Biochemist: How does the starting design, an 88-residue minibinder, sit on its target, a four helix bundle protein from Flavobacteriaceae?

Target: MFSYEKLNVWQKARELSVKIYKSTKDFSSEEKFGLTSQMRRAAVSISSNIAEGTGRHSFKDKARFTEIAYSSALELLNQLILSKDLEFLSYEI

Starting design: QENLKDAAEILAALEEAEKGIDQFQEEQKELEKKLDEFQKKIVDVKDKEELEKLYDELVKNQDKVFKPIREELAKLLDAIIAFIERAQ

The two are predicted to dock like this:
């Protein structure tokens, strides 16, 4: 078991990636051009950069990958808000 | 009313995330100074117990920096997951 697999934040990032792939499965490529791939990339980037940071020796590298993971989460949230505004995600009220 | 709660929760998560990254960047600078001091100290250390104490202090200082930002990221991820679950 890799050390990052014990991190609660990594486990949540893994769960989020699965949910993003499922949530974007039915986005039409004609109407949602580019957004599906961007959201999936951002989601995978969160867990990937958490894992990469735990494998680094230098503090500067660990910090850089942690910041990238954090920025990827913010990017994904922005894309989710946009998906709601464009009605690619539906809500029951 | 449900949409207003969701927006407020998302905005709160964004504000906490921005504060978290800013705090992390400031703490990075302080930790870099402590790493430089550690490197200078270990050059002269011959005692195994003193070296182990210095290493333990370094690990403790790194944890002080990384644990809070990981916790804030986990909270942000929870908010994002909750957002997705309400959309399904």
């Amino acid at each position: 078991m890799f050390s990052y697999e014990k991190l609660n934040v990594w486990q949540k990032a893994r769960e989020l990636s699965v949910k993003i792939y499922k949530s974007t499965k039915d986005f039409s490529s004609e109407e949602k051009f580019g957004l599906t791939s961007q959201m999936r990339r951002a989601a995978v980037s969160i867990s990937s950069n958490i894992a990469e940071g735990t494998g680094r020796h230098s503090f500067k590298d660990k910090a850089r990958f942690t910041e990238i993971a954090y920025s990827s989460a913010l990017e994904l949230l922005n894309q989710l808000i946009l998906s709601k505004d464009l009605e690619f995600l539906s809500y029951e009220i | 009313q449900e949409n207003l709660k969701d927006a407020a929760e998302i905005l709160a998560a964004l504000e906490e995330a921005e504060k978290g990254i800013d705090q992390f960047q400031e703490e990075q600078k302080e930790l870099e100074k402590k790493l430089d001091e550690f490197q200078k100290k270990i050059v002269d250390v011959k005692d195994k117990e003193e070296l182990e104490k210095l290493y333990d202090e370094l690990v403790k200082n790194q944890d002080k920096v990384f644990k809070p930002i990981r916790e804030e990221l986990a909270k942000l991820l929870d908010a994002i997951i909750a957002f997705i679950e309400r959309a399904q």

Structural biologist: Its two helices lie against the target's helices. The first runs past target Leu77, Tyr70 and Phe59, while the second lays binder Leu73, Leu77, Ile80 and Ile84 along a largely hydrophobic strip. All structures and effects here are computed by prediction, not measured. Each variant mutates the working design, the best binder so far, and is compared with it.

Biochemist: What does Leu73→Phe do?

Structural biologist: The leucine rests against target Val9, Ile50 and Tyr70. The variant ranks lower and is dropped. The ring additionally reaches target Ile46 and Ala69, but binder Ile69 loses target Thr66 and Tyr70, so the added bulk may disturb neighboring packing in this setting.

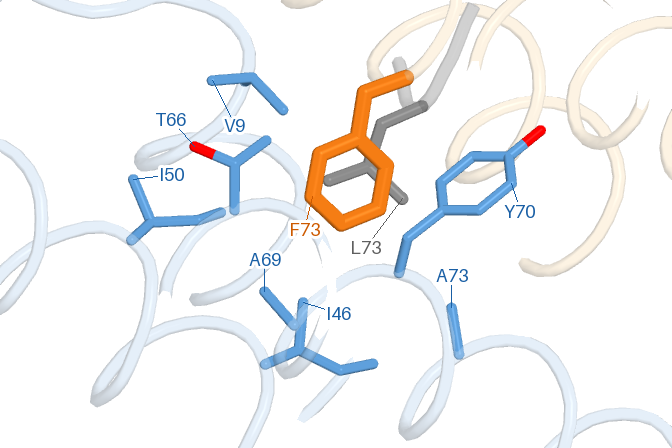
Leu73→Phe, with the old side chain gray, the new one orange, and target residues, including Val9, Ile50 and Tyr70, blue. The close-ups each come from a single predicted structure, whose polar contacts are dashed; the description keeps to bonds found in a majority of the models.

Biochemist: And Ala87→Ser with Gln88→Asn, in the tail?

Structural biologist: The alanine touches target Leu89 and Tyr91, and the glutamine hydrogen-bonds to target Ser23. The predicted effect is negative. Asparagine preserves that bond, while serine gives up target Tyr91 and gains a backbone hydrogen bond with target Ser90. Losing the aromatic contact may be the cost, though the two mutations cannot be separated.

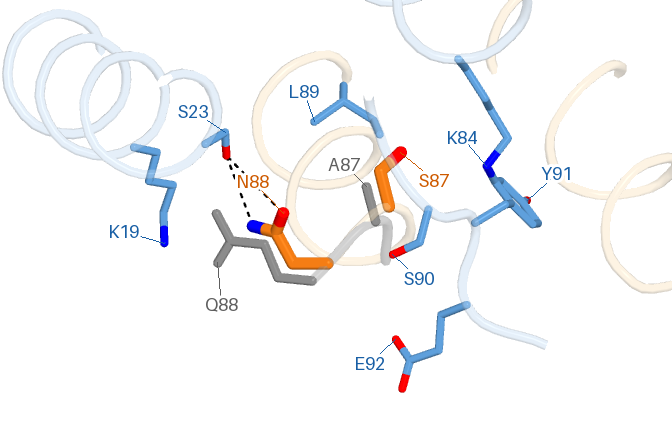
Ala87→Ser and Gln88→Asn near target Ser23, Leu89, Ser90 and Tyr91.

Biochemist: What about Ile10→Leu in the first helix?

Structural biologist: The isoleucine meets target Leu77 and Ile81. The ranking is essentially unchanged, so the starting design stays. Leucine covers the same pair, suggesting that either aliphatic shape suits this patch.

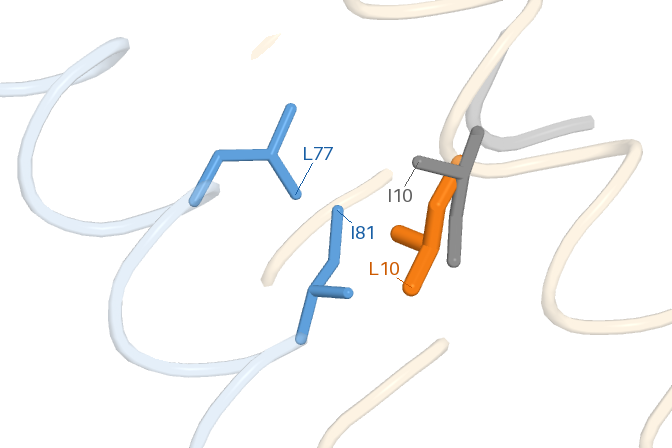
Ile10→Leu beside target Leu77 and Ile81.

Biochemist: How about Gln28→Val with Ala74→Ile?

Structural biologist: The glutamine lies against target Phe59 and Ala63 and hydrogen-bonds to target Glu67; the alanine, on the second helix, touches target Val9 and Lys12. This variant ranks higher and becomes the working design. Valine retains only target Ala63, isoleucine meets target Asn8 and Val9, and binder Glu32 gains a hydrogen bond to the backbone of target Lys60. Burying more nonpolar surface may help, but neither mutation can be credited alone.

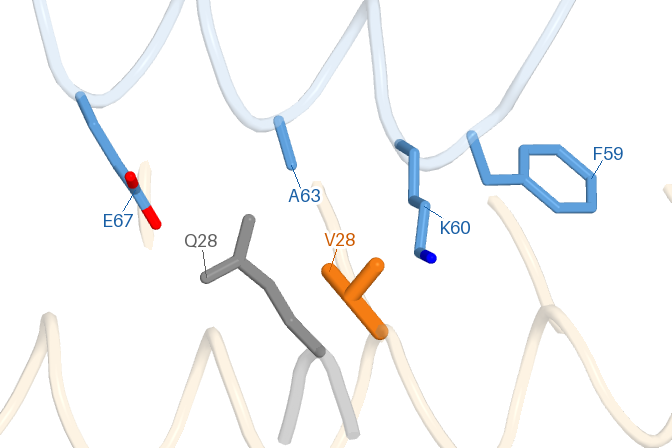
Gln28→Val among target Phe59, Lys60, Ala63 and Glu67.

Biochemist: What happens with Val65→Ile and Leu73→Phe?

Structural biologist: The valine now has no consistent target partner, and the leucine still contacts target Val9, Ile50 and Tyr70. The pair is predicted to impair binding severely. Isoleucine finds no steady partner either. The ring adds target Ile46, Ala69 and Ala73, while binder Ile69 again loses target Thr66. Crowding is possible, but the contacts hardly explain so large a drop.

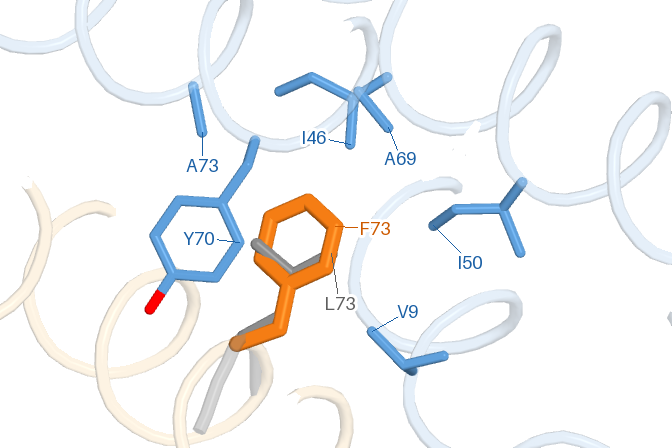
Leu73→Phe among target Val9, Ile46, Ala69 and Ala73.

Biochemist: And Phe24→Leu, Glu32→Leu, Leu73→Phe and Leu77→Asp together?

Structural biologist: Binder Phe24 covers target Ala63, Thr66 and Glu67, and binder Glu32 bonds to the backbone of target Lys60. Binder Leu73 sits as before, with binder Leu77 against target Lys12, Ala13 and Ile46. The variant ranks far lower and adopts a different pose. Binder Leu32 takes over the old site of binder Leu77, the new ring moves to target Ala63, and the aspartate only grazes target Ser58 and Lys60. Burying a carboxylate is costly and could drive the rearrangement, though any of the four may contribute.

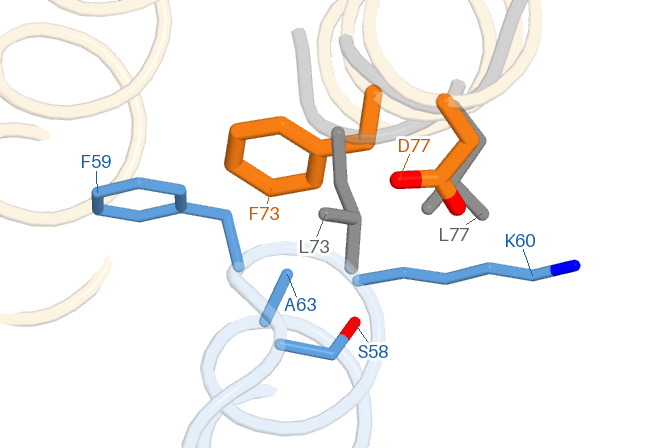
Leu73→Phe and Leu77→Asp near target Ser58, Lys60 and Ala63, with the old binder laid onto the variant's pose.

Biochemist: What about Leu14→Lys, Leu31→Phe, Arg70→Asp and Leu73→Phe?

Structural biologist: Binder Leu14 touches target Leu74 and Leu77, binder Leu31 meets target Phe59, and the arginine lies on target Leu7 and Val9. Binder Leu73 has its usual partners. The predicted effect is positive, and all four enter the working design.

The aspartate forms a salt bridge with target Lys6, while the new lysine only brushes the two target leucines. Binder Phe31 meets target Phe59, as binder Val65 and Phe66 now do again, and binder Phe73 adds target Ile46 and Ala69. Charge pairing and aromatic packing plausibly help. Since Leu73→Phe alone ranks lower, it may depend on its companions or simply be carried by them.

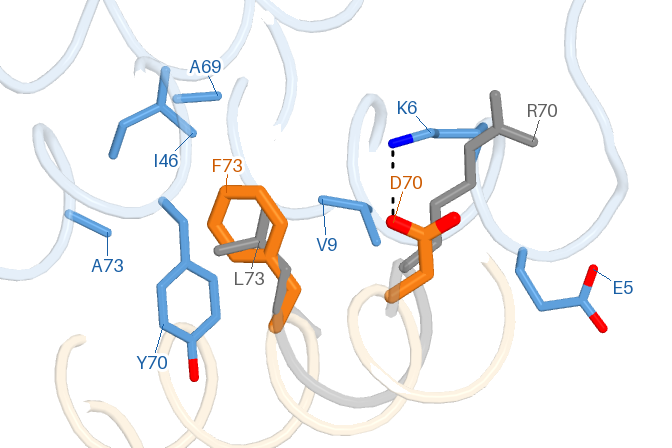
Leu73→Phe and Arg70→Asp near target Lys6, Val9, Ile46 and Tyr70.

Biochemist: How do Ile74→Met and Ile80→Phe fare?

Structural biologist: The first isoleucine contacts target Asn8 and Val9, the second target Leu16, Ala73 and Leu77. Together the mutations are predicted to impair binding. Methionine adds target Lys12 and phenylalanine adds target Leu76 and Leu80, but binder Leu76 loses target Tyr70 and Ala73. The new side chains seem to gain reach at a neighbor's expense.

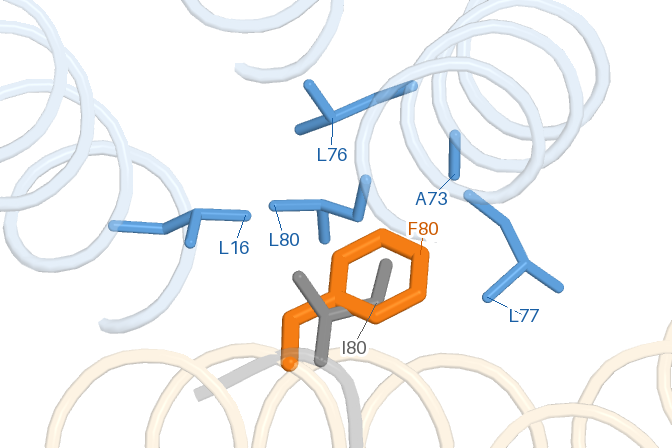
Ile80→Phe among target Leu16, Ala73, Leu76, Leu77 and Leu80.

Biochemist: What does Ala17→Val do?

Structural biologist: This first-helix alanine sits against target Tyr70 and Leu74, with a backbone hydrogen bond to the tyrosine. The predicted effect is strongly negative. Valine touches both residues, but the bond disappears. Its branched side chain probably prevents the close approach that a methyl group allows.

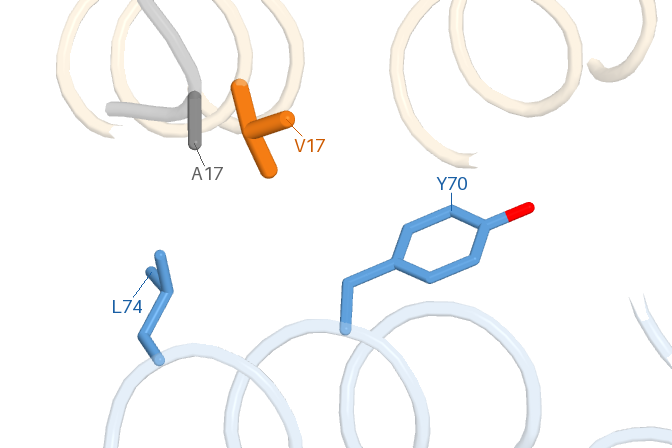
Ala17→Val beside target Tyr70 and Leu74.

Biochemist: And Ala17→Ser with Val65→Pro?

Structural biologist: The alanine has those same contacts, and the valine touches target Phe59. The variant ranks far lower, and no reliable pose emerges from which to read contacts. Proline could disrupt the second helix, and serine's hydroxyl could fit poorly in a tight site, but both ideas are conjecture.

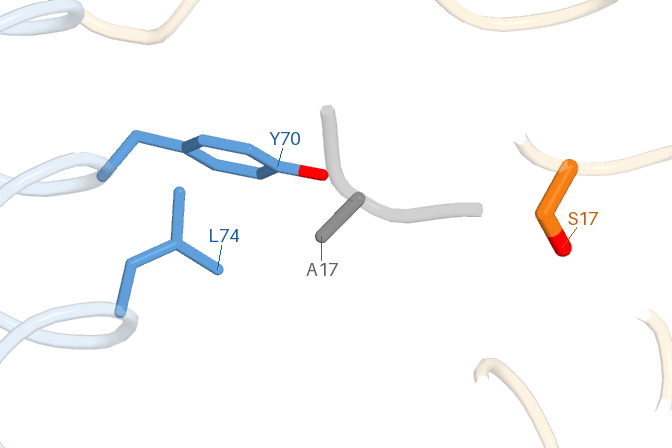
Ala17→Ser near target Tyr70 and Leu74, with the variant laid onto the working design's pose.

Biochemist: What about Ile21→Leu?

Structural biologist: One turn beyond binder Ala17, this isoleucine contacts target Glu67 and Tyr70. The mutation is predicted to improve binding and joins the working design. Leucine keeps only the tyrosine, and binder Lys14 gains a hydrogen bond to target Asn78. Moving the branch point away from the backbone may let the helix settle better.

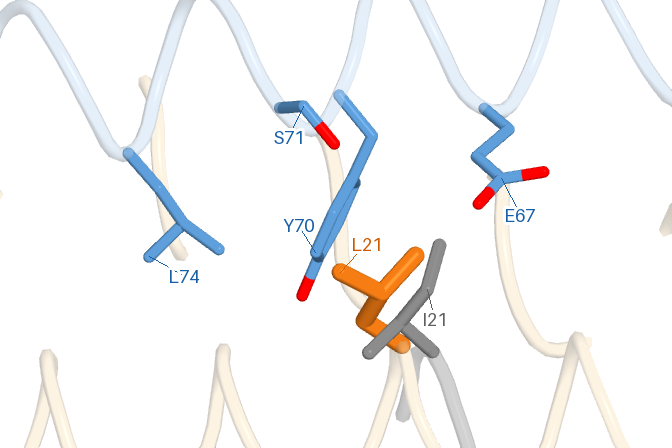
Ile21→Leu near target Glu67, Tyr70, Ser71 and Leu74.

Biochemist: How about Ala17→Ile with Phe24→Met?

Structural biologist: The alanine still sits by target Tyr70 and Leu74, and the phenylalanine spans target Ala63, Thr66 and Glu67. This pair ranks far lower. Isoleucine loses the backbone hydrogen bond and target Leu74, methionine loses target Ala63, and the bond to target Asn78 goes too. That echoes Ala17→Val and suggests too much bulk there, although methionine may share the blame.

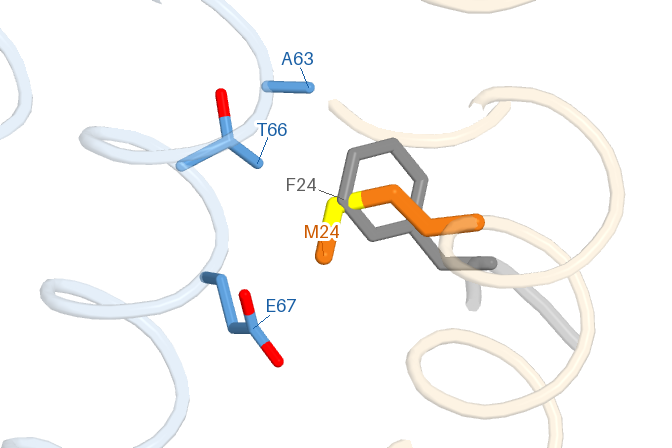
Phe24→Met beside target Ala63, Thr66 and Glu67.

Biochemist: What happens with Glu32→Asn?

Structural biologist: The glutamate rests on target Phe59, at one end of the interface. The predicted effect is neutral, and the mutation is not kept. Asparagine only skims target Phe59 and Lys60, so this contact probably contributes little.

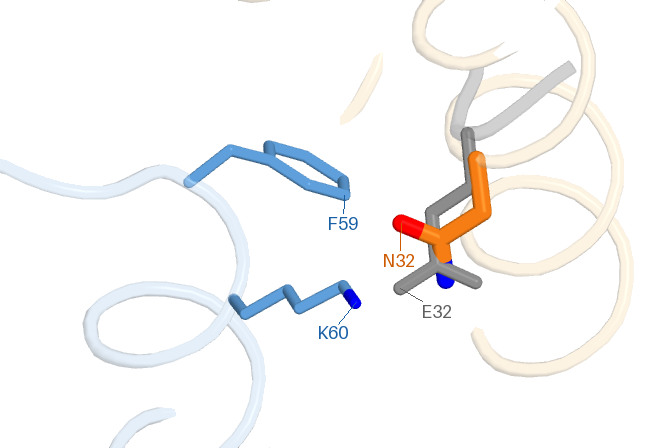
Glu32→Asn near target Phe59 and Lys60.

Biochemist: And Asp70→Tyr with Glu72→Asp?

Structural biologist: Binder Asp70 touches target Glu5 and pairs with target Lys6, while binder Glu72 scarcely reaches target Tyr70. The variant ranks about level, so the working design stands. The new tyrosine lies against target Phe2, Lys6, Val9 and Thr66, hydrogen-bonding to the threonine, and the new aspartate contacts target Tyr70. These gains may offset the lost salt bridge.

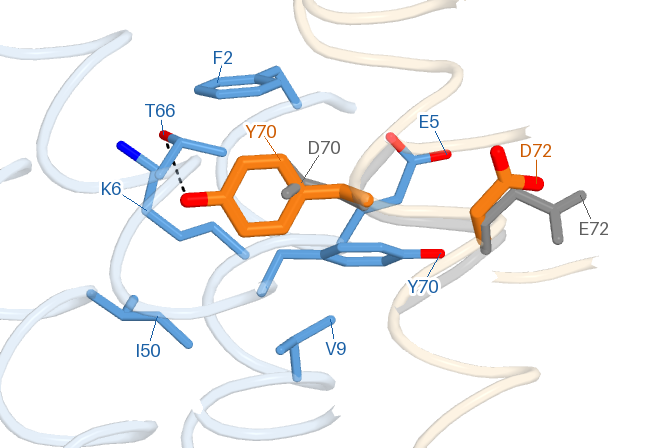
Asp70→Tyr and Glu72→Asp near target Phe2, Lys6, Thr66 and Tyr70.

Biochemist: What do Lys14→Gln and Phe73→Tyr do?

Structural biologist: The lysine touches target Leu77 and bonds to target Asn78; the phenylalanine sits among target Val9, Ile46, Ile50, Ala69 and Tyr70. The pair is predicted to impair binding greatly. Both replacements keep those contacts, and tyrosine adds hydrogen bonds to the backbone of target Ala69 and Tyr70. The contacts show no obvious fault, but those bonds may not repay the cost of taking a hydroxyl from water into a nonpolar pocket. Losing the lysine's charge could also matter.

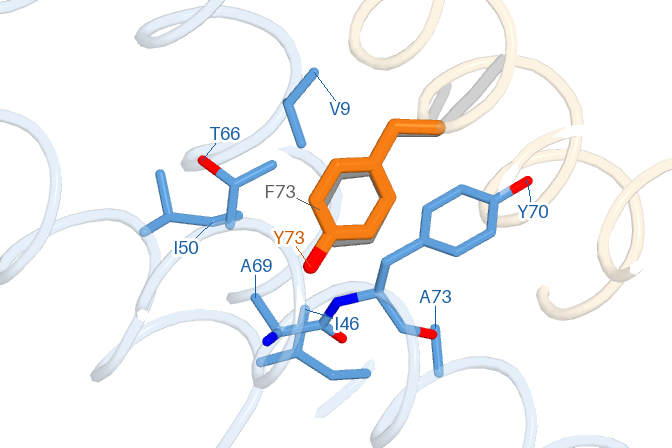
Phe73→Tyr among target Val9, Ile46, Ile50, Ala69 and Tyr70.

Biochemist: How about Lys14→Met, Gln25→Ile, Asp78→Tyr and Ile80→Leu?

Structural biologist: The lysine and glutamine hydrogen-bond to target Asn78 and Glu67 respectively, and the aspartate forms a salt bridge with target Lys12. Binder Ile80 contacts target Leu16, Ala73 and Leu77. The predicted effect is negative. Leucine keeps the same partners, but the other replacements give up those polar links, which nonpolar contact apparently fails to replace.

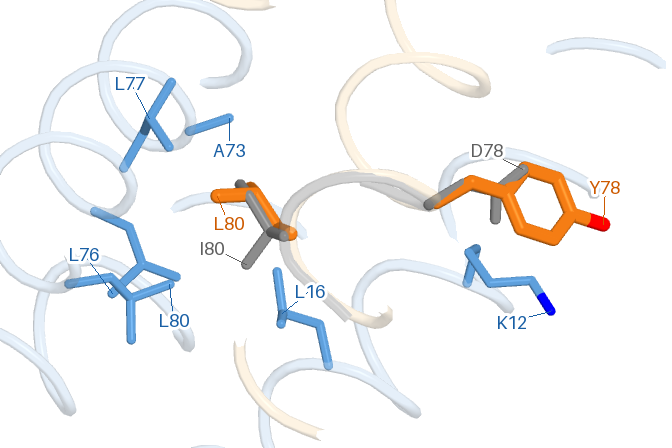
Ile80→Leu and Asp78→Tyr near target Lys12, Leu16, Ala73 and Leu77.

Biochemist: What about Asn3→Ser?

Structural biologist: Near the binder's amino terminus, the asparagine touches target Tyr91. The ranking hardly moves, and asparagine stays. Serine makes only glancing contact with target Ile93, which suggests a peripheral position.

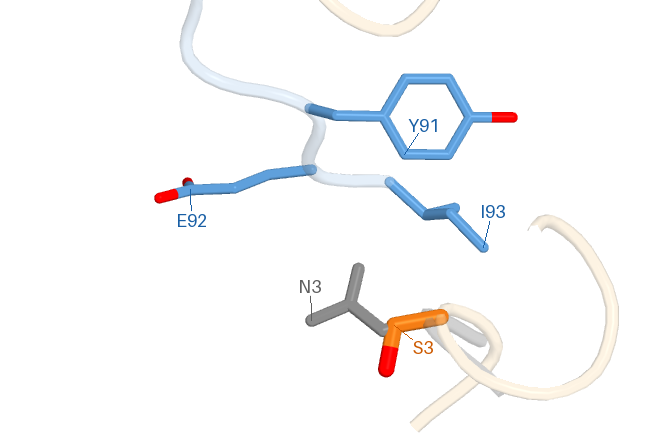
Asn3→Ser near target Tyr91, Glu92 and Ile93.

Biochemist: And Glu72→Ser?

Structural biologist: The glutamate only just reaches target Tyr70. Predicted binding is about the same, so the mutation is left out. Serine lies against that ring, and neither length nor charge seems important here.

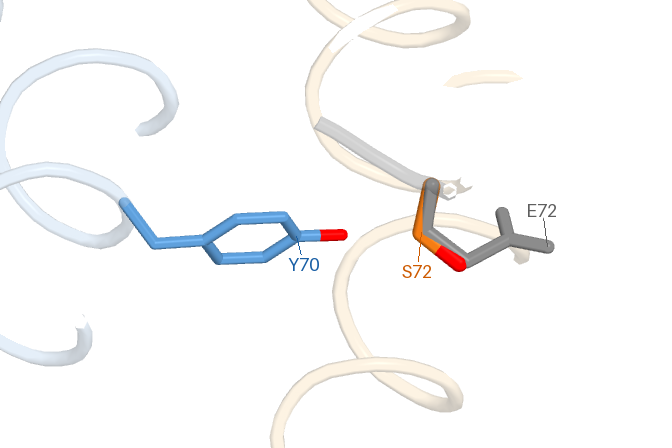
Glu72→Ser beside target Tyr70.

Biochemist: What does Phe83→Leu do?

Structural biologist: Late in the second helix, the phenylalanine contacts target Leu80, Lys84 and Tyr91. The variant ranks about equal and is not adopted. Leucine retains only target Leu80, so the ring's wider reach appears dispensable.

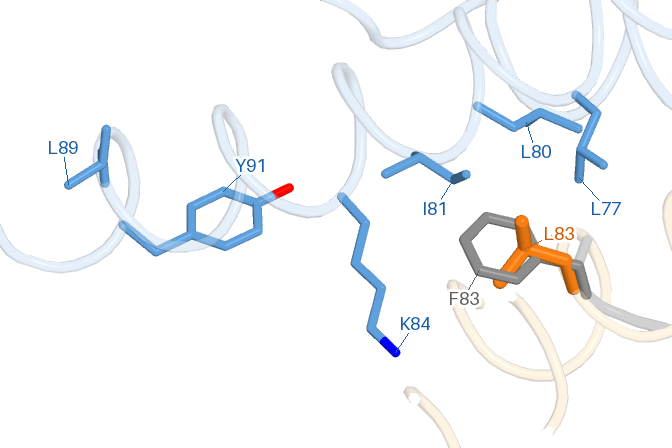
Phe83→Leu near target Leu80, Lys84 and Tyr91.

Biochemist: Which design comes out best overall?

Structural biologist: The one carrying Leu14→Lys, Ile21→Leu, Gln28→Val, Leu31→Phe, Arg70→Asp, Leu73→Phe and Ala74→Ile. It ranks far higher than the start, and its interface is predicted with confidence.

Final design: QENLKDAAEILAAKEEAEKGLDQFQEEVKEFEKKLDEFQKKIVDVKDKEELEKLYDELVKNQDKVFKPIDEEFIKLLDAIIAFIERAQ

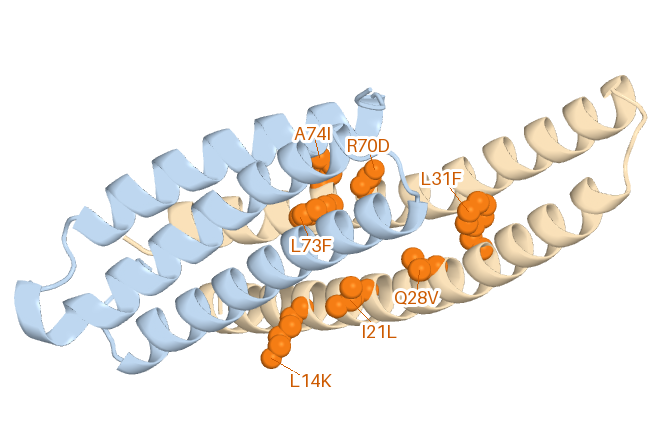
The final complex, with the target pale blue, the binder pale orange and side chains that differ from the start as orange spheres.

Biochemist: So what does this target want from a binder?

Structural biologist: The predictions favor a hydrophobic core on the second helix, with binder Phe73, Leu77 and Ile80 covering target Val9, Ile46 and Leu16, flanked by binder Ile74 and Leu76. On the first helix, they favor a small alanine at binder position 17 and leucine at 21, both against target Tyr70. Binder Phe24, Val28 and Phe31 extend the packing toward target Ala63 and Phe59.

Around that core, the favored design links binder Lys14 to target Asn78, binder Gln25 to target Glu67, and binder Asp78 to target Lys12, although their value is seen only as a group. Binder Asp70 pairs with target Lys6, but tyrosine also appears workable there. Binder positions 3, 10, 32, 72 and 83 tolerate the replacements tried.

The predictions argue against branched side chains at binder position 17. Less directly, because the mutations come in combinations, they disfavor charge at 77, a hydroxyl at 73, an aromatic ring at 80 and proline at 65. Extra contacts alone do not earn a higher ranking, particularly when a neighbor loses its own.